Substitutions in a minibinder against Ligilactobacillus MafB

Target sequence: MDEFQDLKYNDVERYKELKDRVVWSEAKFPSEKSLNGHFEKHAKEFVQSMTKEDYQKAAASLLSQPVDDATVGYETEEGRRVRYDKKNNIMAIGNCTTSGKIRINTMLRPEKGEEYYNENYDRDYNG

Starting binder sequence: MTLREFFASVLRMFVFLNGGKAPSLEEYARSEGISLETLEEIAEELVRTDPKFREYYELAKRQ

Computed backbone of the complex, before any changes:
Amino acid sequence: MDEFQDLKYNDVERYKELKDRVVWSEAKFPSEKSLNGHFEKHAKEFVQSMTKEDYQKAAASLLSQPVDDATVGYETEEGRRVRYDKKNNIMAIGNCTTSGKIRINTMLRPEKGEEYYNENYDRDYNG
Amino acid sequence: MTLREFFASVLRMFVFLNGGKAPSLEEYARSEGISLETLEEIAEELVRTDPKFREYYELAKRQ
């Protein structure tokens, strides 16, 4: 039984909210060059068999996550989106352009952990 | 993509990002407000159809 079919009929607003998250789950790097550069820089921080396509999909998936106690994040007026998985020490950065295009900037496992996230937040809002 | 495919893609990526240490399906189901049964069905389908997921997911279950 597919409870997502029931959701479409029983809770349309939640269904629509989840579909909006799907938009970020389909995000890509702005170019092959950008994807290659970030993948080559950061892939060793993750599983060794991770492909470039896996890296891109994982970044998009993290950017699609809601903000809660476990996954912190923010969106700036300039369109920058940040998500940081506190338990696993994974940070993804993306943006939404003025034309509405969603793009991945990078994904990494910061050496400073949550302190790196806090520094980015302070820079984006106080800096 | 469908919502089922979306949750499958998220689960797949959590397993990949954590080096085979998946989040508790029970915790994930609770946090998303979906049934554990549905997530278990999704995980089983991924094990059957995605060799890379199967490899990492089976390693995670041993811990």
């Amino acid at each position: 039984m597919d409870e997502f079919q029931d959701l479409k009929y029983n809770d349309v607003e939640r269904y629509k909210e989840l579909k909006d998250r799907v938009v970020w789950s389909e995000a890509k790097f702005p170019s092959e060059k950008s994807l290659n550069g970030h993948f080559e820089k950061h892939a060793k921080e993750f599983v060794q068999s991770m492909t470039k396509e896996d890296y891109q999909k994982a970044a998009a998936s993290l950017l699609s996550q809601p903000v809660d106690d476990a996954t912190v994040g923010y969106e700036t007026e300039e369109g920058r989106r940040v998500r940081y998985d506190k338990k696993n020490n994974i940070m993804a950065i993306g943006n939404c352009t003025t034309s509405g295009k969603i793009r991945i900037n990078t994904m990494l496992r910061p050496e400073k952990g949550e302190e790196y996230y806090n520094e980015n937040y302070d820079r984006d809002y106080n800096g | 993509m469908t919502l089922r495919e979306f949750f499958a893609s998220v689960l797949r990526m959590f397993v990949f990002l954590n080096g085979g240490k998946a989040p508790s399906l029970e915790e994930y189901a609770r946090s998303e407000g979906i049934s554990l049964e549905t997530l278990e069905e999704i995980a089983e389908e991924l094990v059957r159809t995605d060799p890379k997921f199967r490899e990492y997911y089976e390693l995670a279950k041993r811990q």

Every structure and effect reported here comes from computational prediction rather than measurement.

Step 1. Binder Leu3, in helix 1, rests against target Phe4, Tyr15, Leu18 and Lys19. Is predicted binding gained or reduced with L3M?

Prediction: Greatly reduced, so the starting sequence remains the working design. The variant cannot be placed confidently on the target, leaving no contacts to explain why methionine fares poorly in this background.

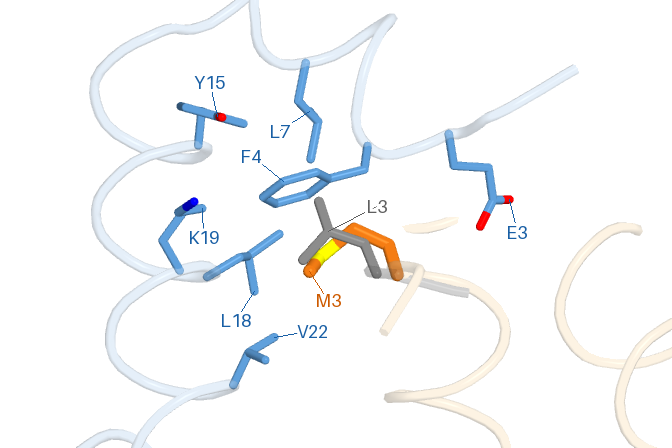
L3M, with the old side chain gray, the new one orange and target residues blue, including Phe4, Tyr15, Leu18 and Lys19. Dashes in these pictures mark polar contacts in a single prediction; the text counts only contacts that most of the models share.

Step 2. Binder Met13, in helix 1, lies against target Ala58 and Ser61. How does predicted affinity change with M13L?

Prediction: It falls sharply, and no reliable bound arrangement emerges. Met13 stays. Its long, unbranched chain may fit over these small residues in a way that branched leucine cannot.

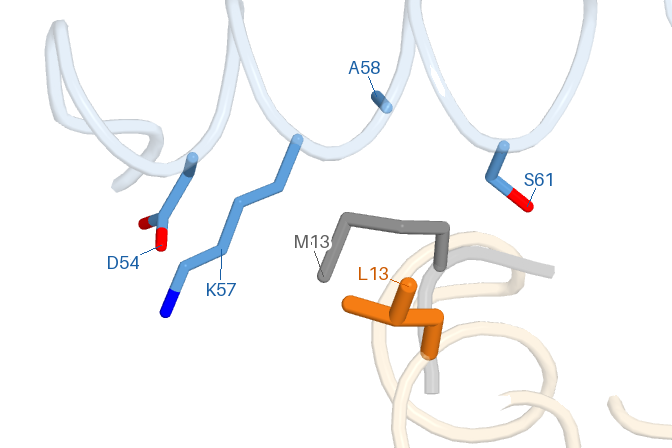
M13L beside target Asp54, Lys57, Ala58 and Ser61.

Step 3. Binder Glu32, in helix 2, forms a salt bridge with target Arg21 and a backbone hydrogen bond to target Arg14. Would E32N be expected to mature affinity?

Prediction: Yes, substantially, and E32N enters the working design. Asn32 keeps the backbone bond and hydrogen-bonds to Arg21, perhaps fitting better because it is shorter. Changes elsewhere may contribute: binder Phe14 meets target Leu62 and Gln65, and binder Glu27 pairs with target Lys87.

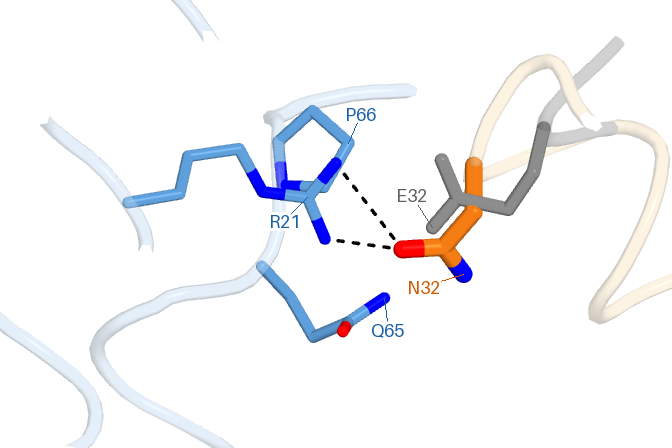
E32N beside target Arg21, Gln65 and Pro66.

Step 4. Binder Ile34, in a loop, touches target Phe4. How should I34L rank against the working design in predicted binding?

Prediction: Far below it, so Ile34 stays. Leucine still touches Phe4, and the contacts do not explain the drop. Isoleucine's branching near the backbone may help shape the loop.

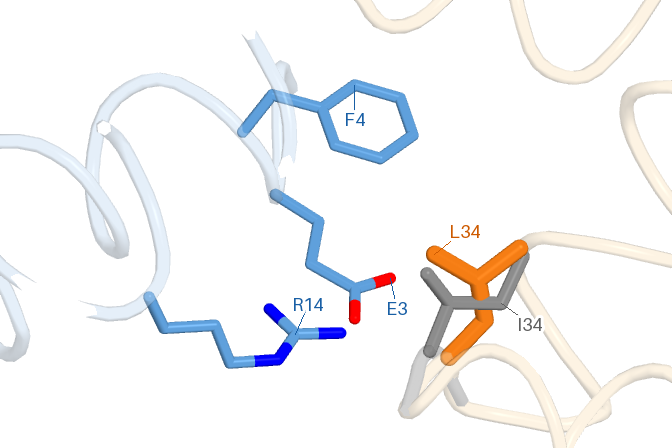
I34L beside target Glu3, Phe4 and Arg14.

Step 5. Binder Ser31, in helix 2, hydrogen-bonds to target Asp68. Does S31R strengthen or weaken modelled binding?

Prediction: It weakens it, and Ser31 stays. Arg31 forms a salt bridge with Asp68 and a hydrogen bond to target Thr71. However, binder Phe14 loses target Leu62 and binder Glu27 loses target Lys87, suggesting that accommodating the long side chain has a cost.

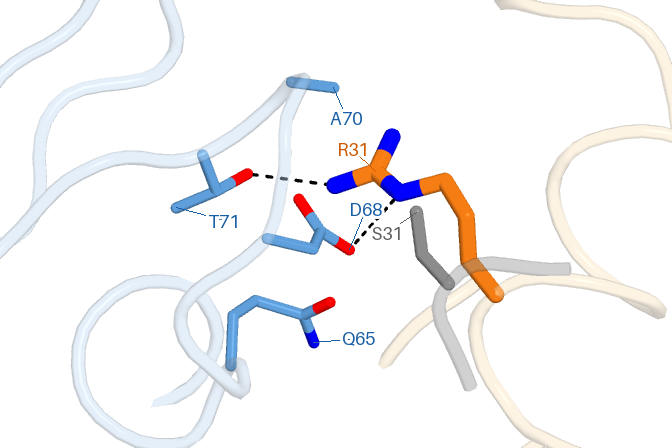
S31R beside target Gln65, Asp68, Ala70 and Thr71.

Step 6. Binder Ser9, in helix 1, only grazes target Lys57 and Ser61. What happens to predicted affinity with S9I?

Prediction: It falls steeply, and the binder's placement becomes uncertain. Ser9 stays. A bulky, nonpolar side chain may crowd these polar neighbours.

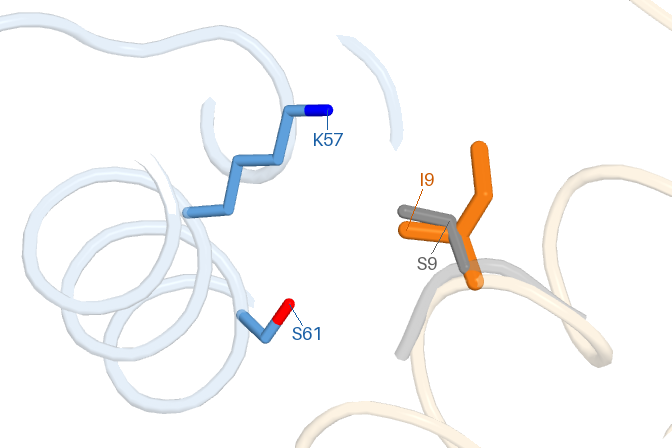
S9I beside target Lys57 and Ser61.

Step 7. Binder Pro23 sits in a loop without persistent target contact. Is P23V predicted to be an affinity-maturing change?

Prediction: Yes, and P23V is carried forward. Valine has no persistent contact either, but binder Tyr28 gains a hydrogen bond to target Gln65, while binder Phe14 leaves target Leu62 and Gln65. The benefit is probably indirect, perhaps from releasing proline's constraint on the backbone.

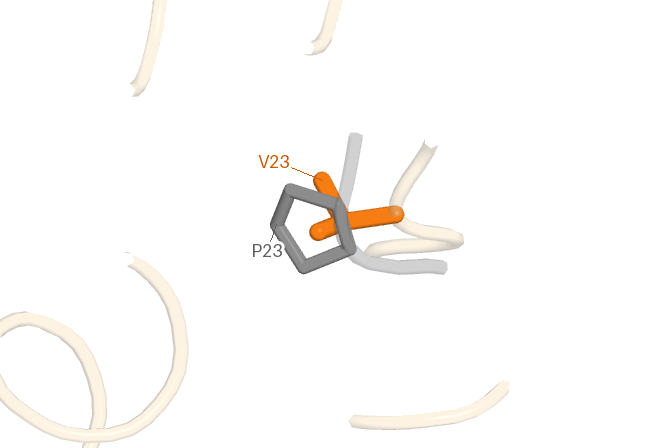
P23V, with no target residue near enough to draw.

Step 8. Binder Phe14, in helix 1, now lacks a consistent partner on the target. Where should F14Y rank in predicted binding?

Prediction: Above the working design, which it replaces. Tyr14 brushes target Asp85, Lys87 and Asn88, and binder Asn18 gains a hydrogen bond to that lysine. The added hydroxyl plausibly suits this polar patch.

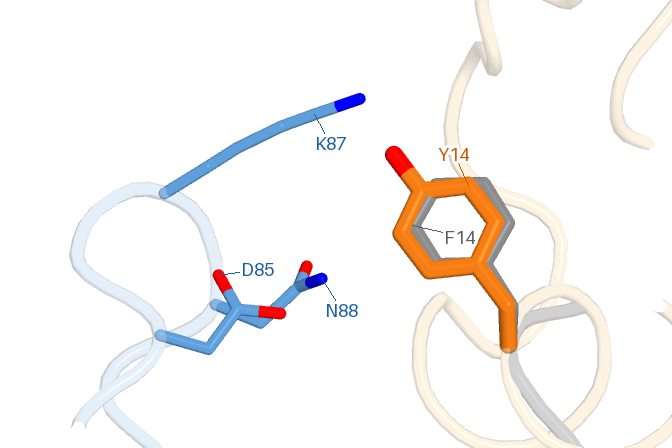
F14Y beside target Asp85, Lys87 and Asn88.

Step 9. Binder Leu3 now contacts target Phe4 and Leu18. Is predicted binding gained or reduced with L3Y?

Prediction: Neither; it is about the same, and Leu3 stays. Tyrosine keeps those partners, reaches target Glu3 and Leu7, and makes a backbone hydrogen bond to target Asp2. Binder Arg4 and Phe7 lose target Phe4, which may offset the gains.

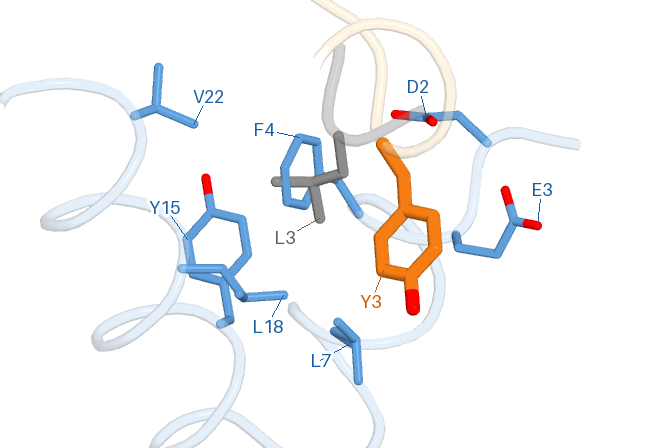
L3Y among target residues including Asp2, Glu3, Phe4, Leu7 and Leu18.

Step 10. Binder Phe7, in helix 1, nestles against target Phe4 and Leu18. How does predicted affinity respond to F7W?

Prediction: It falls, so Phe7 stays. Tryptophan keeps Leu18 but loses target Phe4, as do binder Arg4 and Ile34. The larger ring may disrupt this hydrophobic cluster.

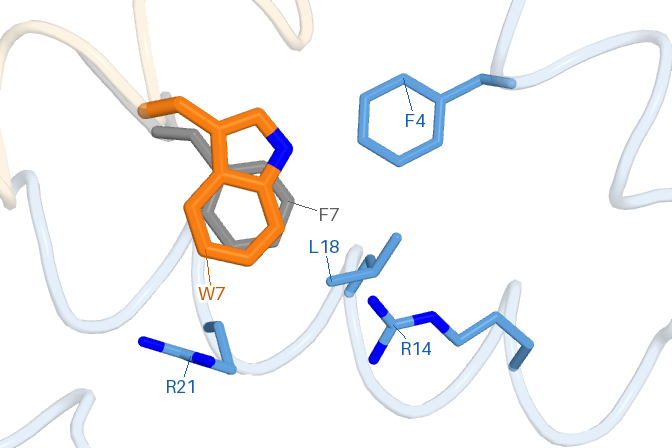
F7W beside target Phe4, Arg14, Leu18 and Arg21.

Step 11. Binder Leu17, in helix 1, sits among target Phe46, Ala58, Ile90 and Met107. Would L17S be expected to mature affinity?

Prediction: No, predicted affinity stays roughly flat, and Leu17 is retained. Ser17 gives up the hydrophobic packing and makes a backbone hydrogen bond to target Arg109. A restored salt bridge from binder Glu27 to target Lys87 might compensate, but the contacts do not fully explain the tolerance.

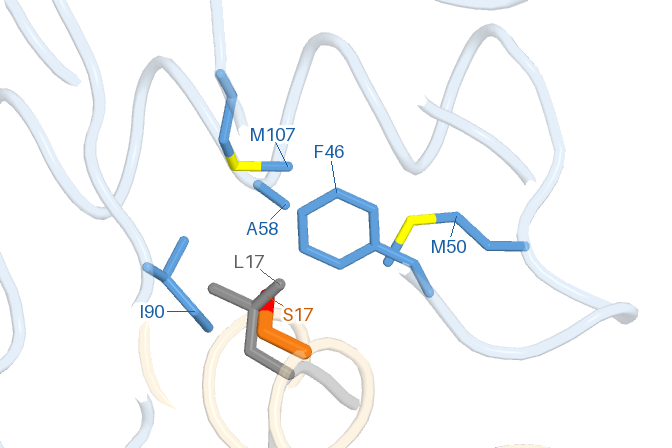
L17S beside target Phe46, Met50, Ala58, Ile90 and Met107.

Step 12. Binder Phe6, in helix 1, lies across target Arg21, Val22 and Ser25. How should F6W rank against the working design in modelled binding?

Prediction: Far below it, and Phe6 stays. Tryptophan keeps these partners and adds a hydrogen bond to Ser25, but binder Met1 loses target Glu26 and binder Thr38 loses target Phe4. The extra bulk may shift the binder.

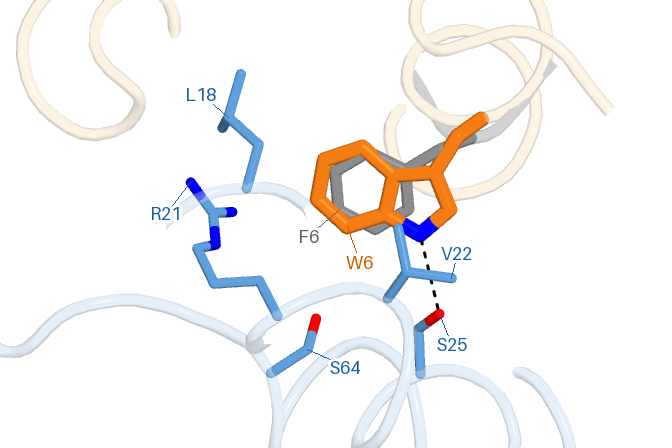
F6W among target residues including Arg21, Val22 and Ser25.

Step 13. Binder Tyr28, in helix 2, hydrogen-bonds to target Gln65. Is computed binding gained or reduced with Y28T?

Prediction: Greatly reduced, so Tyr28 stays. Threonine makes no lasting target contact, and binder Arg12 loses its salt bridge with target Asp54. The tyrosine ring may help position the binder, beyond supplying a hydrogen bond.

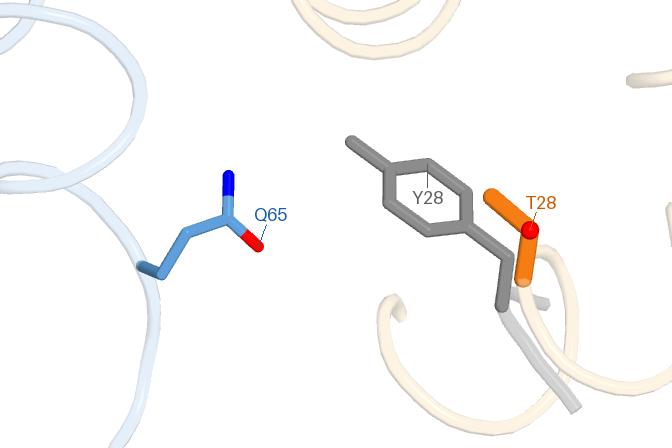
Y28T beside target Gln65.

Step 14. Binder Arg4, in helix 1, leans on target Phe4. What does R4K do to predicted affinity?

Prediction: It holds about steady, and Arg4 is retained. Lysine makes the same contact, probably because both side chains offer a hydrocarbon stretch and a positive tip.

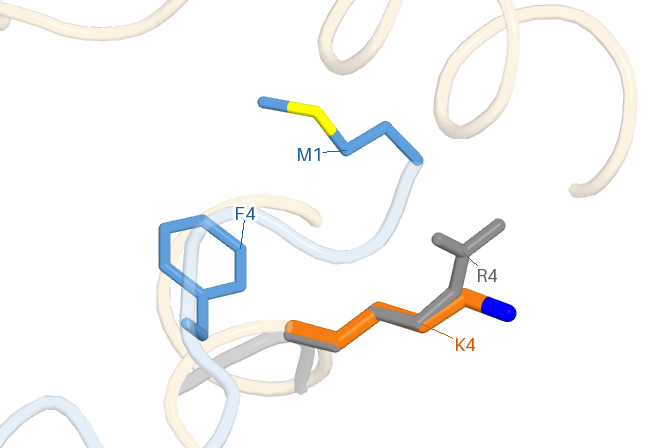
R4K beside target Met1 and Phe4.

Step 15. Binder Lys21, in a loop, hydrogen-bonds to target Asn88 and lies near the similarly charged target Arg109. Would K21R count as affinity-maturing in the model?

Prediction: No, there is little change, and Lys21 stays. Arginine preserves both the hydrogen bond and the nearness of positive charges, so the balance is presumably unaltered.

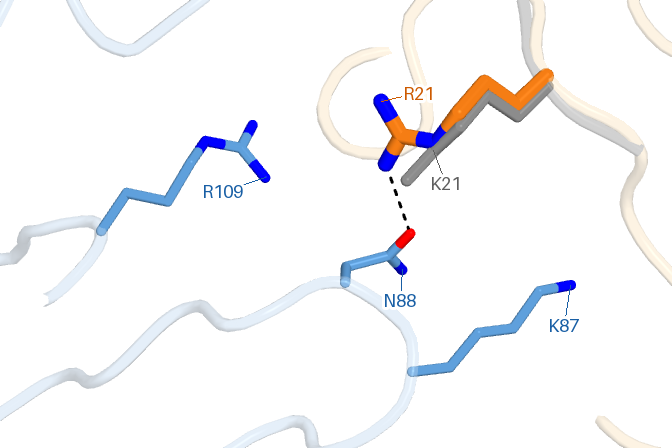
K21R beside target Lys87, Asn88 and Arg109.

Step 16. Binder Leu3 still touches target Phe4 and Leu18. Where does L3M rank in predicted binding now that the working design carries E32N+P23V+F14Y?

Prediction: About level with it, and Leu3 stays. Methionine keeps both contacts. Binder Asn32 takes over from Tyr28 in hydrogen-bonding to target Gln65. The contrast with step 1 suggests that tolerance at this position depends on the rest of the interface.

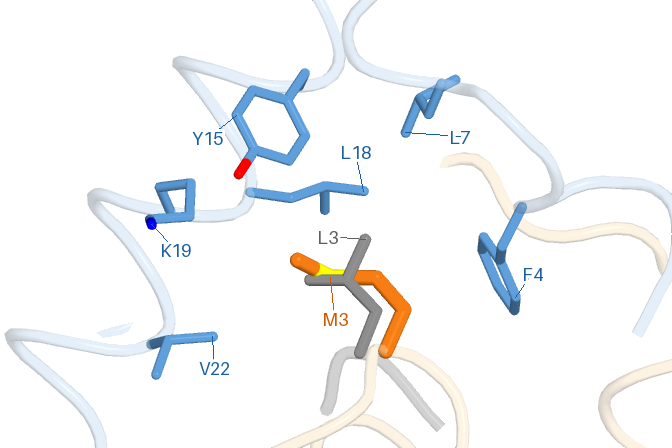
L3M among target residues including Phe4, Leu7 and Leu18.

Step 17. Binder Lys52, in helix 4, forms a salt bridge with target Asp54 and hydrogen-bonds to the backbone of target Ser49. Is predicted binding gained or reduced with K52S?

Prediction: Neither; it is essentially unchanged, and Lys52 is retained. Serine has no regular target contact, suggesting that the lysine's bonds add little, as is common where water competes for polar groups.

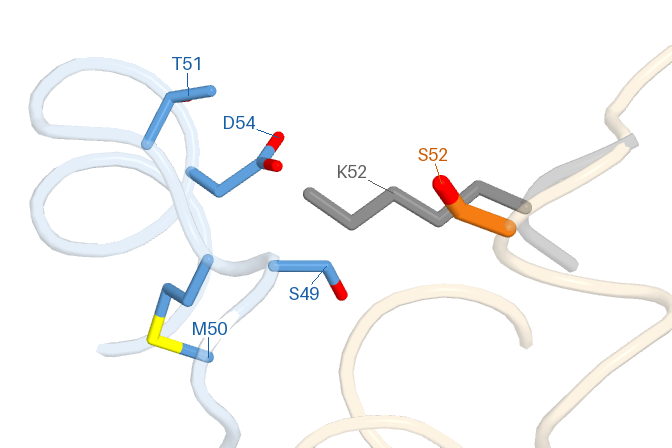
K52S beside target Ser49, Met50, Thr51 and Asp54.

The best design overall is F14Y+P23V+E32N, which ranks far above the start and has a confidently predicted interface.

Final binder sequence: MTLREFFASVLRMYVFLNGGKAVSLEEYARSNGISLETLEEIAEELVRTDPKFREYYELAKRQ

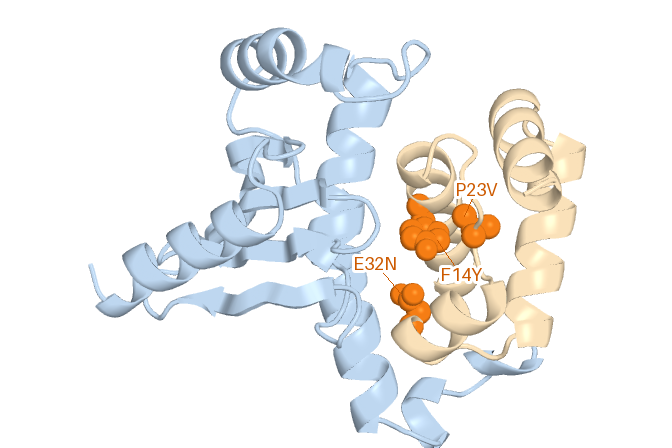
The final complex, with the target pale blue, the binder pale orange and the side chains that differ from the start as orange spheres.

The predictions favor a binder whose helix 1 fits the target without excess bulk. That means phenylalanine at position 6 against target Arg21, Val22 and Ser25, phenylalanine at 7 against target Phe4 and Leu18, a small serine at 9, and flexible methionine at 13 over target Ala58 and Ser61. Tyrosine is preferred at 14, near the polar patch around target Lys87.

Beyond that helix, they favor binder Val23 over proline, Tyr28 facing target Gln65, compact polar Ser31 and Asn32 facing target Asp68 and Arg21 respectively, and Ile34 against target Phe4. Binder positions 4, 17, 21 and 52 tolerate the substitutions tried, while position 3 does so only in the improved background.

The predictions argue against tryptophan at 6 or 7, isoleucine at 9, leucine at 13 or 34, threonine at 28 and arginine at 31, even where the new side chain adds a hydrogen bond or salt bridge.